Mutating an antibody Fv against the toxin YafO

The target is YafO, the toxin of a type II toxin-antitoxin system from Pseudomonadaceae.

Target sequence: MPSVKVSDLFKEVSDWYAFYTVFHDYKLFGDLPDFFGRDEPLDLADMRHIHLARTAKIQARWSREKRQFNRTTPIGEPENDYWLIYAYDDVAEEYLLLTITGPDAHNRKEWGSYLRTILAEIVEPWILGRWTYPDID

Starting Fv, with VH and VL each numbered sequentially: VH: QVQLQQSGAELVKPGASVKLSCKASGYTSNNYWIYWVKQRPGQGLEWIGEIYMRNGETNFNEKFKSKATLTVDKSSSTAYMQLSSLTSEDSAVYYCTRSGNSDYWGQGTLVTVSA VL: DIQMTQSPASLSVSVGETVTITCRASENIGINFAWYQQKQGKSPQLLVYAVSKLADGVPSRFSGSGSGTQYSLKINSLQSEDFGSYYCQHDDNDYSTFGGGTKLEIK

Modelled complex:
């Protein structure tokens, strides 16, 4: 059974513990929350993202979408465009929660260097086993 | 692991009704739809309808709307399908499934309608 | 209501061959399209969702493609465990329908 860890960076996210709990139940038990949408790799090694319904508009739109893949956040509506960023080590079977990006999460000009820094300074050393994170609870 | 456990095989007479169950087990919320699918021997899959576990909202294939009744008991994480006025055309395996990127299917319940 | 026309109804093929199964929708269904595999005596299993995305644990020899009204499942270098029946599905928020199926048998 995989484990879910939380980076020090993610602990700076408002309500990080609630996100951890929901993400844990989603990955381990398939309990998809209403505000989790499309879940895909980023084009950044082991990093992945989940679209988030953080606004009433997106929550309403997704209430009629049964398929997780169809639950997307829009490129042209920056105030509605948020992602949960995480990584997965398939050898260790371990997830690592990293951050939330947004508004305008699709904007690679705004977020690209930030995500590349997270890859280089957090994810790559963690994959290589240079540090570990404690269990939550 | 999430699992869908269906009730056992049924042998029933024409004109009767039968109530099939589909129990979700493992650590789950009620925020998912349960689909019901019919498969006659040697034939393909037919979507009957669906029910939302949290609130009992339903959608149906029009062909089955008068045949099937869907209900839920969310305290036991169990969905039910009642089939009424059974005929030989209702003899089939009935599956329940939980939709998503990671599908979960019940093992199927064989219903045999025989005089 | 949407009709899904699947072809062929059956194929007799050898291990190692490449096969393509097609499905035609009566109207444009976009990405609301999936493929299922059913081995004899077993429940169906999801192979492909959203046209081209492989479900967890599905080997890369499977691939899905298509758009609009025309969709395909391709199996490269067919293995002995791939024999069985295959079903396409349209699934939107209010309604779902399956194709008639394709039975894949050992030659």
């Amino acid at each position: 059974m995989p484990s879910v860890k939380v980076s020090d960076l993610f602990k700076e996210v408002s309500d990080w513990y609630a996100f951890y709990t929901v993400f844990h139940d989603y990955k381990l038990f398939g309990d998809l929350p209403d505000f989790f949408g499309r879940d895909e790799p980023l084009d950044l090694a082991d990093m992945r993202h989940i679209h988030l319904a953080r606004t009433a508009k997106i929550q309403a739109r997704w209430s009629r979408e049964k398929r997780q893949f169809n639950r997307t956040t829009p490129i042209g509506e920056p105030e509605n465009d948020y992602w949960l960023i995480y990584a997965y080590d398939d050898v260790a079977e371990e997830y690592l929660l990293l951050t939330i990006t947004g508004p305008d999460a699709h904007n690679r000009k705004e977020w690209g260097s930030y995500l590349r820094t997270i890859l280089a300074e957090i994810v790559e050393p963690w994959i290589l086993g240079r540090w570990t994170y404690p269990d939550i609870d | 692991q999430v699992q869908l456990q269906q009730s056992g095989a049924e042998l029933v007479k024409p004109g009767a009704s039968v109530k099939l169950s589909c129990k979700a087990s493992g650590y789950t919320s009620n925020n998912y739809w349960i689909y019901w699918v019919k498969q006659r021997p040697g034939q393909g899959l037919e979507w009957i309808g669906e029910i939302y576990m949290r609130n009992g909202e339903t959608n149906f294939n029009e062909k089955f709307k008068s045949k099937a009744t869907l209900t839920v008991d969310k305290s036991s994480s169990t969905a039910y399908m009642q089939l009424s006025s059974l005929t030989s055309e209702d003899s089939a395996v009935y599956y329940c499934t939980r939709s998503g990127n990671s599908d979960y299917w019940g093992q199927g319940t064989l219903v045999t309608v025989s005089a | 209501d949407i009709q899904m026309t699947q072809s062929p109804a059956s194929l007799s093929v050898s291990v190692g061959e490449t096969v393509t199964i097609t499905c035609r929708a009566s109207e444009n269904i976009g990405i609301n399209f999936a493929w299922y595999q059913q081995k004899q005596g077993k429940s169906p299993q999801l192979l492909v969702y959203a046209v081209s995305k492989l479900a967890d644990g599905v080997p890369s020899r499977f691939s899905g493609s298509g758009s609009g009204t025309q969709y395909s499942l391709k199996i490269n270098s067919l293995q002995s465990e791939d024999f069985g029946s295959y079903y396409c599905q349209h699934d939107d928020n209010d309604y779902s329908t399956f194709g008639g199926g394709t039975k894949l048998e050992i030659k």

Everything said here about structures and binding comes from computational prediction, not from measurement.

The first trial makes two mutations, VH Asn31Gly and VL Ile31Arg. The asparagine grazes target Leu32 and Asp34, while the isoleucine rests against target Phe69. Predicted binding is reduced, so the starting design remains our baseline, the best design so far. The variant cannot be placed reliably on the target, leaving no contacts to explain why.

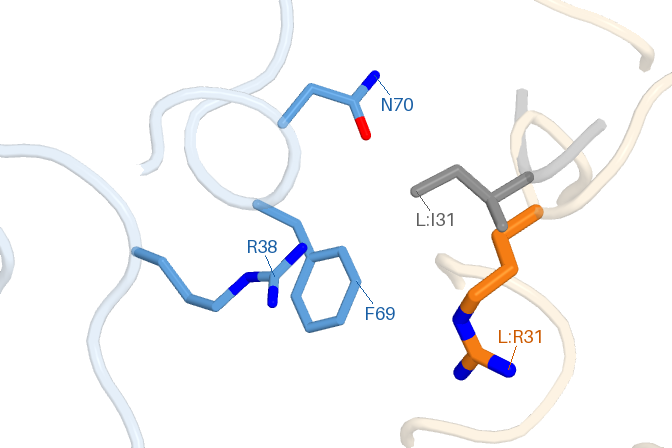
VL Ile31Arg near target Arg38, Phe69 and Asn70, with the old side chain gray, the new one orange and target residues blue. Each close-up shows one of several predicted models, with close polar atoms joined by dashes; the text counts only contacts that most of the models share.

The second trial pairs VH Asn31Leu, at that same spot beside target Leu32 and Asp34, with VL Asp94Asn, where the aspartate brushes target Lys66. Again predicted binding is reduced, and the baseline stays. The modelled complex is too uncertain to blame either mutation.

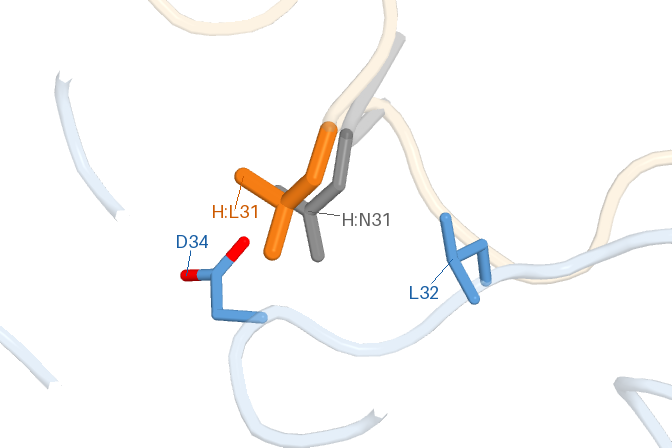
VH Asn31Leu laid onto the baseline pose, beside target Leu32 and Asp34.

The third trial combines VH Asn31Gly with VL Asp92Arg. This aspartate hydrogen-bonds to target Lys66 through its backbone. Predicted binding is improved, and both mutations enter the baseline. Neither new residue touches much, but contacts shift around them. VL Leu46 and Tyr49 now pack against target Arg67, and VL Asn32 bonds to target Glu65, while VH loses some packing on target Lys66 and Gln68. The benefit may come from this resettling of the Fv.

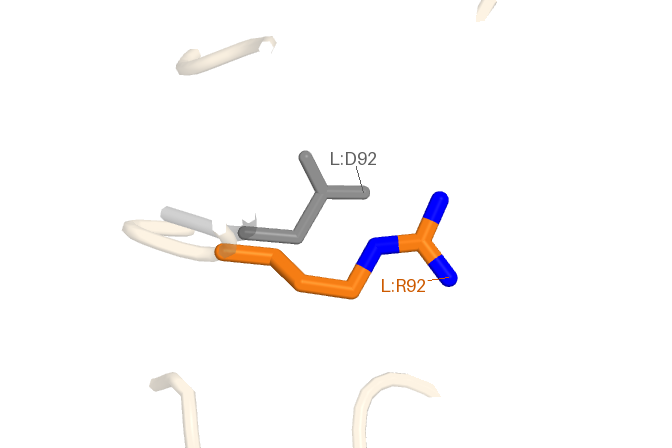
VL Asp92Arg, with the old binder laid onto the new pose and no target residue close enough to draw.

Next come VH Gly31Arg and VL Tyr49Asn. The glycine only skims target Asp34, whereas the tyrosine, a framework residue, lies against target Arg67 and Phe69. Predicted binding is greatly reduced, and the pair is dropped. No trustworthy pose emerges, so we can only suspect the loss of the aromatic surface, crowding by the new arginine, or both.

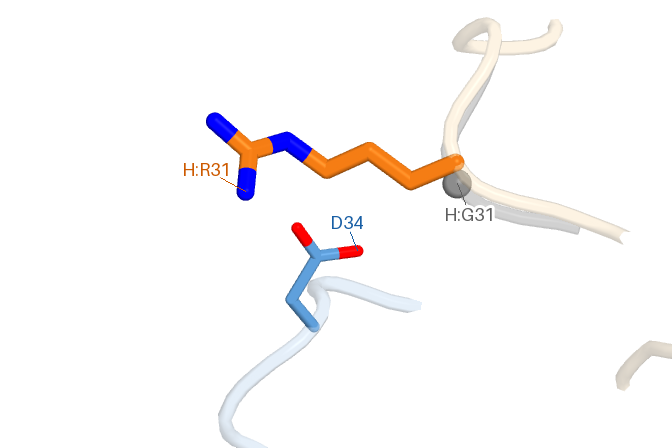
VH Gly31Arg laid onto the baseline pose, beside target Asp34.

In the fifth trial, VH Tyr35Asp replaces a ring that packs against target Lys66, and VL Asn93Tyr replaces a side chain lying on target Arg64 and Glu65. Predicted binding is essentially unchanged, so we keep the baseline. The aspartate forms a salt bridge with target Lys66, while the new tyrosine keeps only the contact with target Arg64. Gains and losses may simply cancel.

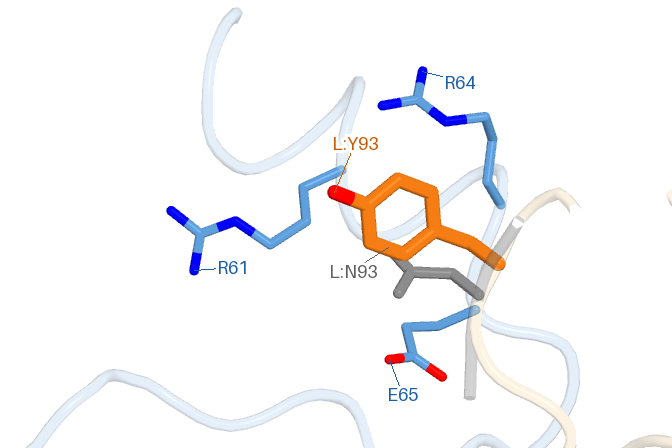
VL Asn93Tyr with target Arg61, Arg64 and Glu65.

The sixth trial changes both CDR3 loops, with VH Ser99Ile and VL Tyr95Thr. The serine touches target Lys66, and the tyrosine has no consistent partner. Here predicted binding is improved, and both are carried forward. The isoleucine packs against target Lys66 and Arg67, VH Trp33 regains its contact with that lysine, and the threonine stays free of the target. Lysine and arginine have hydrocarbon stems beneath their charged tips, so isoleucine plausibly suits them, although this trial cannot separate the two mutations.

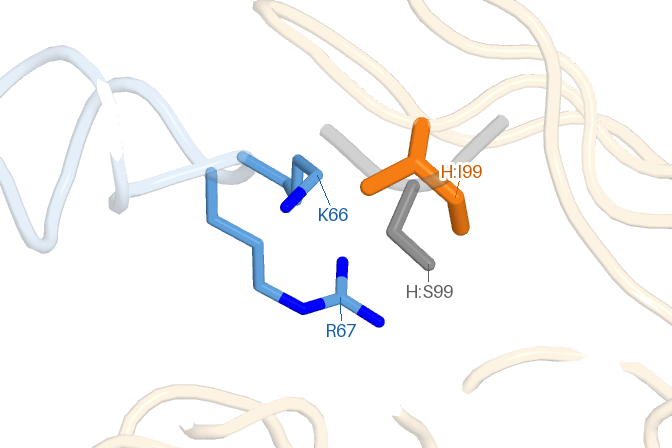
VH Ser99Ile with target Lys66 and Arg67.

Now take three at once: VH Ser29Tyr, VL Tyr49Met and VL Asp91Trp. The serine sits on target Asp31, the tyrosine on target Arg67 and Phe69, and the aspartate lightly touches target Lys66 and Arg67. Predicted binding is sharply reduced, and none is kept. Both new aromatic residues add packing, but the methionine misses target Phe69. The hydrogen bond from VL Asn32 to target Glu65 also goes, as does a salt bridge from VL Asp94 to target Arg64. Extra bulk apparently cannot repay those losses.

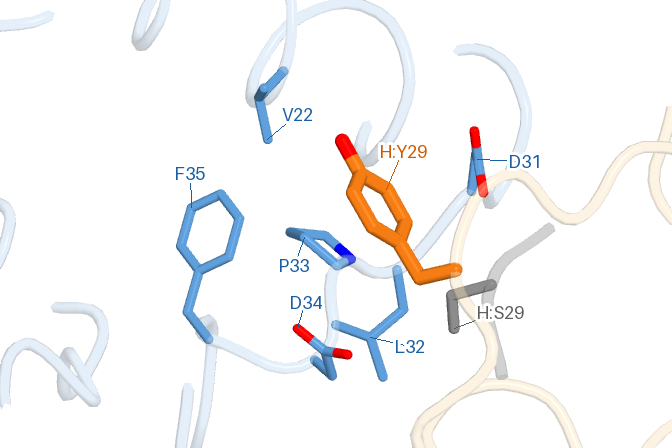
VH Ser29Tyr near target Asp31, Leu32 and Pro33, with the old binder laid onto the new pose.

The eighth trial is VL Asp94Asn alone. In the current baseline, this aspartate makes salt bridges with target Arg64 and Lys66. The mutation leaves predicted binding about unchanged and is not adopted. Asparagine still hydrogen-bonds to the lysine, which suggests that a neutral polar group is enough here.

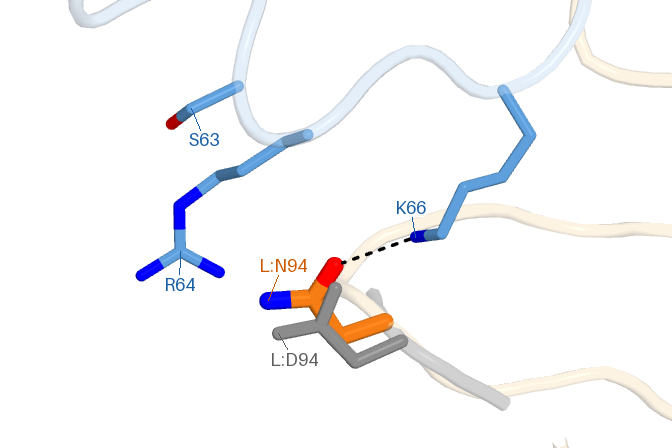
VL Asp94Asn with target Ser63, Arg64 and Lys66.

The ninth trial, VH Asn101Leu, alters a CDR-H3 residue in faint contact with target Tyr26 and Gln68. Predicted binding is reduced, so the asparagine stays. Leucine does pack against target Tyr26 and Gly30, but VL Lys53 loses its salt bridge to target Glu40. Perhaps accommodating the leucine nudges the Fv out of position.

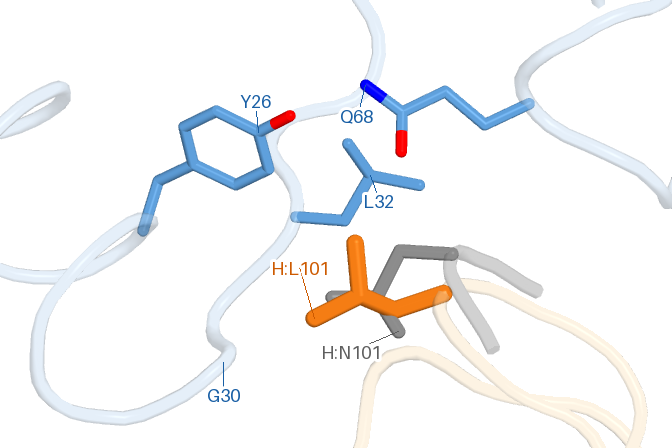
VH Asn101Leu among target Tyr26, Gly30, Leu32 and Gln68.

Then comes VL Ala34Ile, in CDR-L1, where the alanine just reaches target Arg67. Predicted binding is greatly reduced, and the baseline stands. Isoleucine packs against the arginine, but VL Tyr49 ceases to. The likely lesson is that a small residue here leaves room for the arginine to lie against that ring.

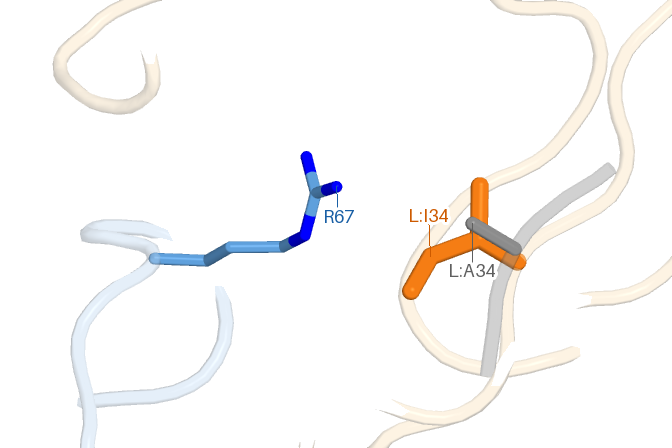
VL Ala34Ile beside target Arg67.

The eleventh trial joins VH Trp33Glu to VL Ala50Tyr. The tryptophan leans on target Lys66 and the alanine on target Phe69. With this pair, predicted binding is strongly reduced, and we keep neither. There is no dependable pose to inspect, though removing one ring and forcing another into an alanine's space could each be costly.

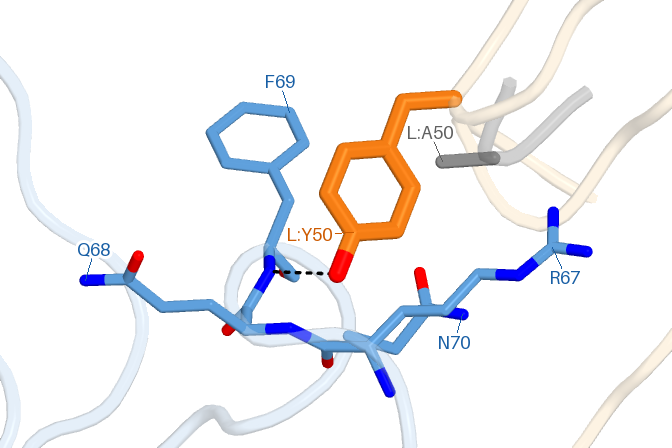
VL Ala50Tyr with target Arg67, Gln68, Phe69 and Asn70.

The twelfth trial makes VH Ile99Met, VH Asp103Ser and VL Asp91Leu. The isoleucine packs against target Lys66 and Arg67, VH Asp103 forms a salt bridge with that arginine, and VL Asp91 grazes both. Predicted binding is reduced by a wide margin, and all three are discarded. The pose is unresolved, but removing two acids beside two positive charges is a plausible cause.

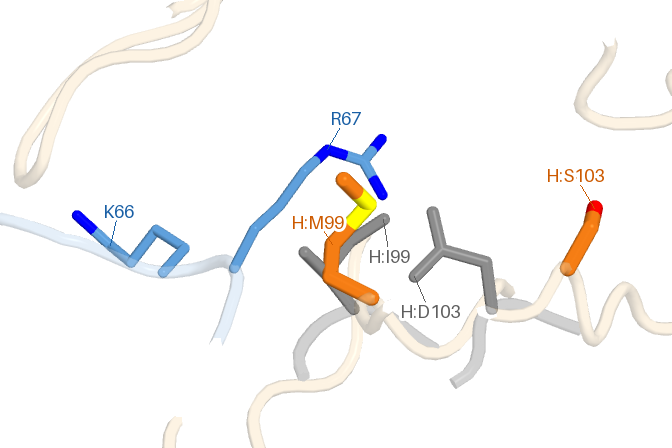
VH Ile99Met and Asp103Ser laid onto the baseline pose, with target Lys66 and Arg67.

The thirteenth trial brings VH Tyr27Leu, VH Met53Pro and VL Ile31Arg. The tyrosine contacts target Phe29, the methionine has no stable partner, and the isoleucine now rests on target Asn70. Predicted binding is improved, giving a new baseline. Leucine reaches target Phe29 and Gly30, proline stays out of contact, and arginine only brushes target Asn70. Meanwhile VH Thr28 pairs backbones with target Phe29, VH Tyr32 packs against target Leu32, and VH Trp33 bonds to the backbone of target Ser63. A better-seated CDR-H1 may be responsible, but no single mutation can take the credit.

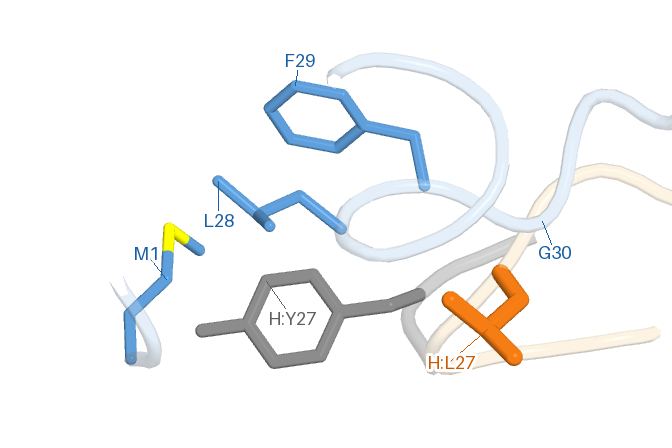
VH Tyr27Leu with target Met1, Leu28, Phe29 and Gly30.

The fourteenth trial is VH Ser29Leu, at a position that by now has no lasting contact with the target. Predicted binding is improved, and the mutation joins the baseline. Leucine makes no lasting contact either, but its neighbours rearrange. VH Leu27 lets go of the target, VH Thr28 trades its backbone bond for packing on target Gly30 and a hydrogen bond to target Asp31, and VH Asn30 pairs backbones with target Leu32. The leucine probably acts indirectly, by shaping the loop.

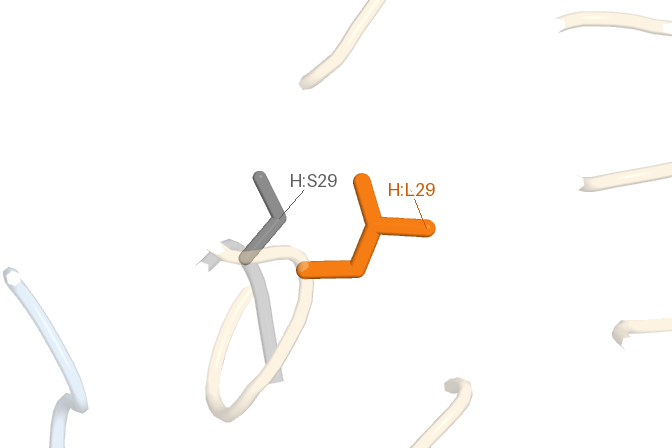
VH Ser29Leu, with no target residue close enough to draw.

The fifteenth trial changes charges, with VH Gly31Arg, VH Arg54Asp and VL Asp91Asn. The glycine skims target Leu32 and Arg71. VH Arg54 makes a salt bridge with target Asp34 and bonds to the backbone of target Leu32, while VL Asp91 packs against target Lys66. Predicted binding is greatly reduced, so the baseline holds. The new arginine touches target Pro33, but VH Asp54 disengages, VL Asn91 keeps only slight contact, and the recently gained CDR-H1 contacts vanish. Putting an acid near target Asp34 may well contribute.

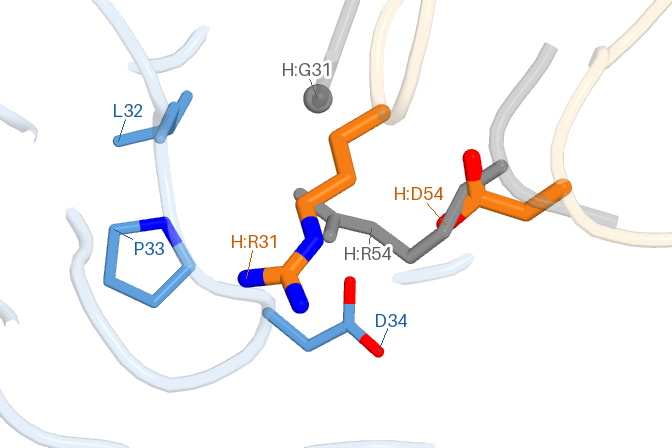
VH Gly31Arg and Arg54Asp with target Leu32, Pro33 and Asp34.

The sixteenth trial combines two reversions, VH Gly31Asn and VL Arg31Ile, with VH Tyr52Asp. The glycine skims the target as before, and the tyrosine hydrogen-bonds to target Asp34. The arginine makes a backbone bond to target Asn70 but sits near the like charge of target Arg38. Predicted binding is reduced, and the set is dropped. Asparagine engages target Leu32 and isoleucine packs against target Asn70, but the aspartate finds no partner, and VH Thr28, Asn30 and Trp33 lose hydrogen bonds. Those losses seem to outweigh the gains.

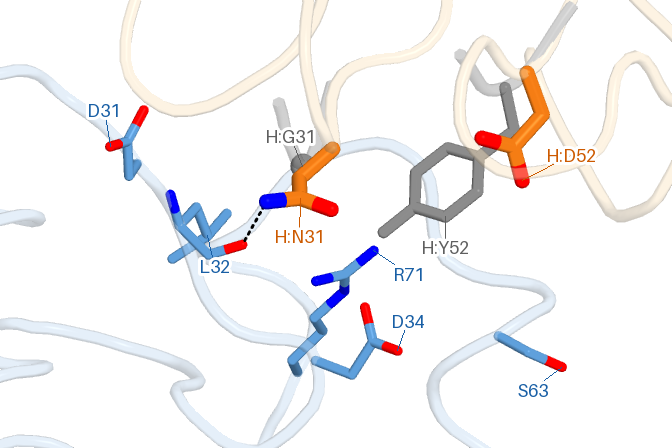
VH Gly31Asn and Tyr52Asp with target Asp31, Leu32, Asp34, Ser63 and Arg71.

The best design is therefore the one from the fourteenth trial, with a confidently modelled interface and predicted binding greatly improved over the start. It carries Tyr27Leu, Ser29Leu, Asn31Gly, Met53Pro and Ser99Ile in VH, and Ile31Arg, Asp92Arg and Tyr95Thr in VL.

Final Fv: VH: QVQLQQSGAELVKPGASVKLSCKASGLTLNGYWIYWVKQRPGQGLEWIGEIYPRNGETNFNEKFKSKATLTVDKSSSTAYMQLSSLTSEDSAVYYCTRIGNSDYWGQGTLVTVSA VL: DIQMTQSPASLSVSVGETVTITCRASENIGRNFAWYQQKQGKSPQLLVYAVSKLADGVPSRFSGSGSGTQYSLKINSLQSEDFGSYYCQHDRNDTSTFGGGTKLEIK

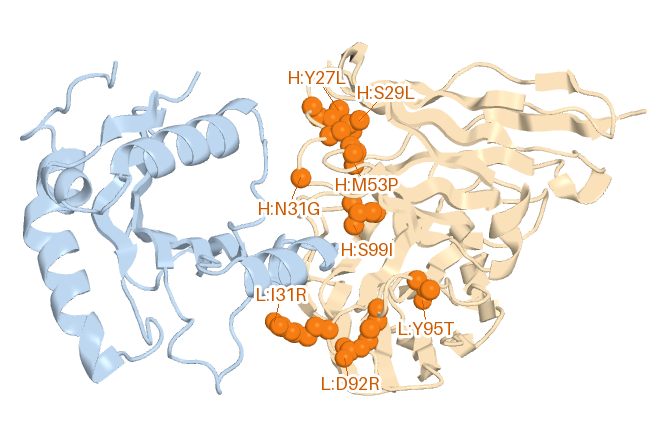
The whole final complex, with the target pale blue, the binder pale orange and side chains that differ from the start as orange spheres.

So what does this target want? Around its Lys66 and Arg67, the predictions favor acids for the charged tips, VH Glu50 and Asp103, and nonpolar or aromatic surfaces alongside, VH Trp33 and Ile99 and VL Leu46 and Tyr49. Target Phe69 rests on VL Tyr49, Ala50 and Lys53. Along target Gly30 to Asp34, they favor a CDR-H1 shaped for hydrogen bonding, with leucine at VH 29 and probably glycine at VH 31, and the donors VH Tyr52 and Arg54 facing target Asp34.

The predictions argue against bulk at VL 34 and leucine at VH 101, each tested alone. Less certainly, because other mutations came along, they argue against acids at VH 52 or 54, arginine at VH 31, and replacing VL Tyr49 or Asp91. Above all, they favor judging a mutation across the whole interface, since a side chain that gains contacts of its own can cost others elsewhere.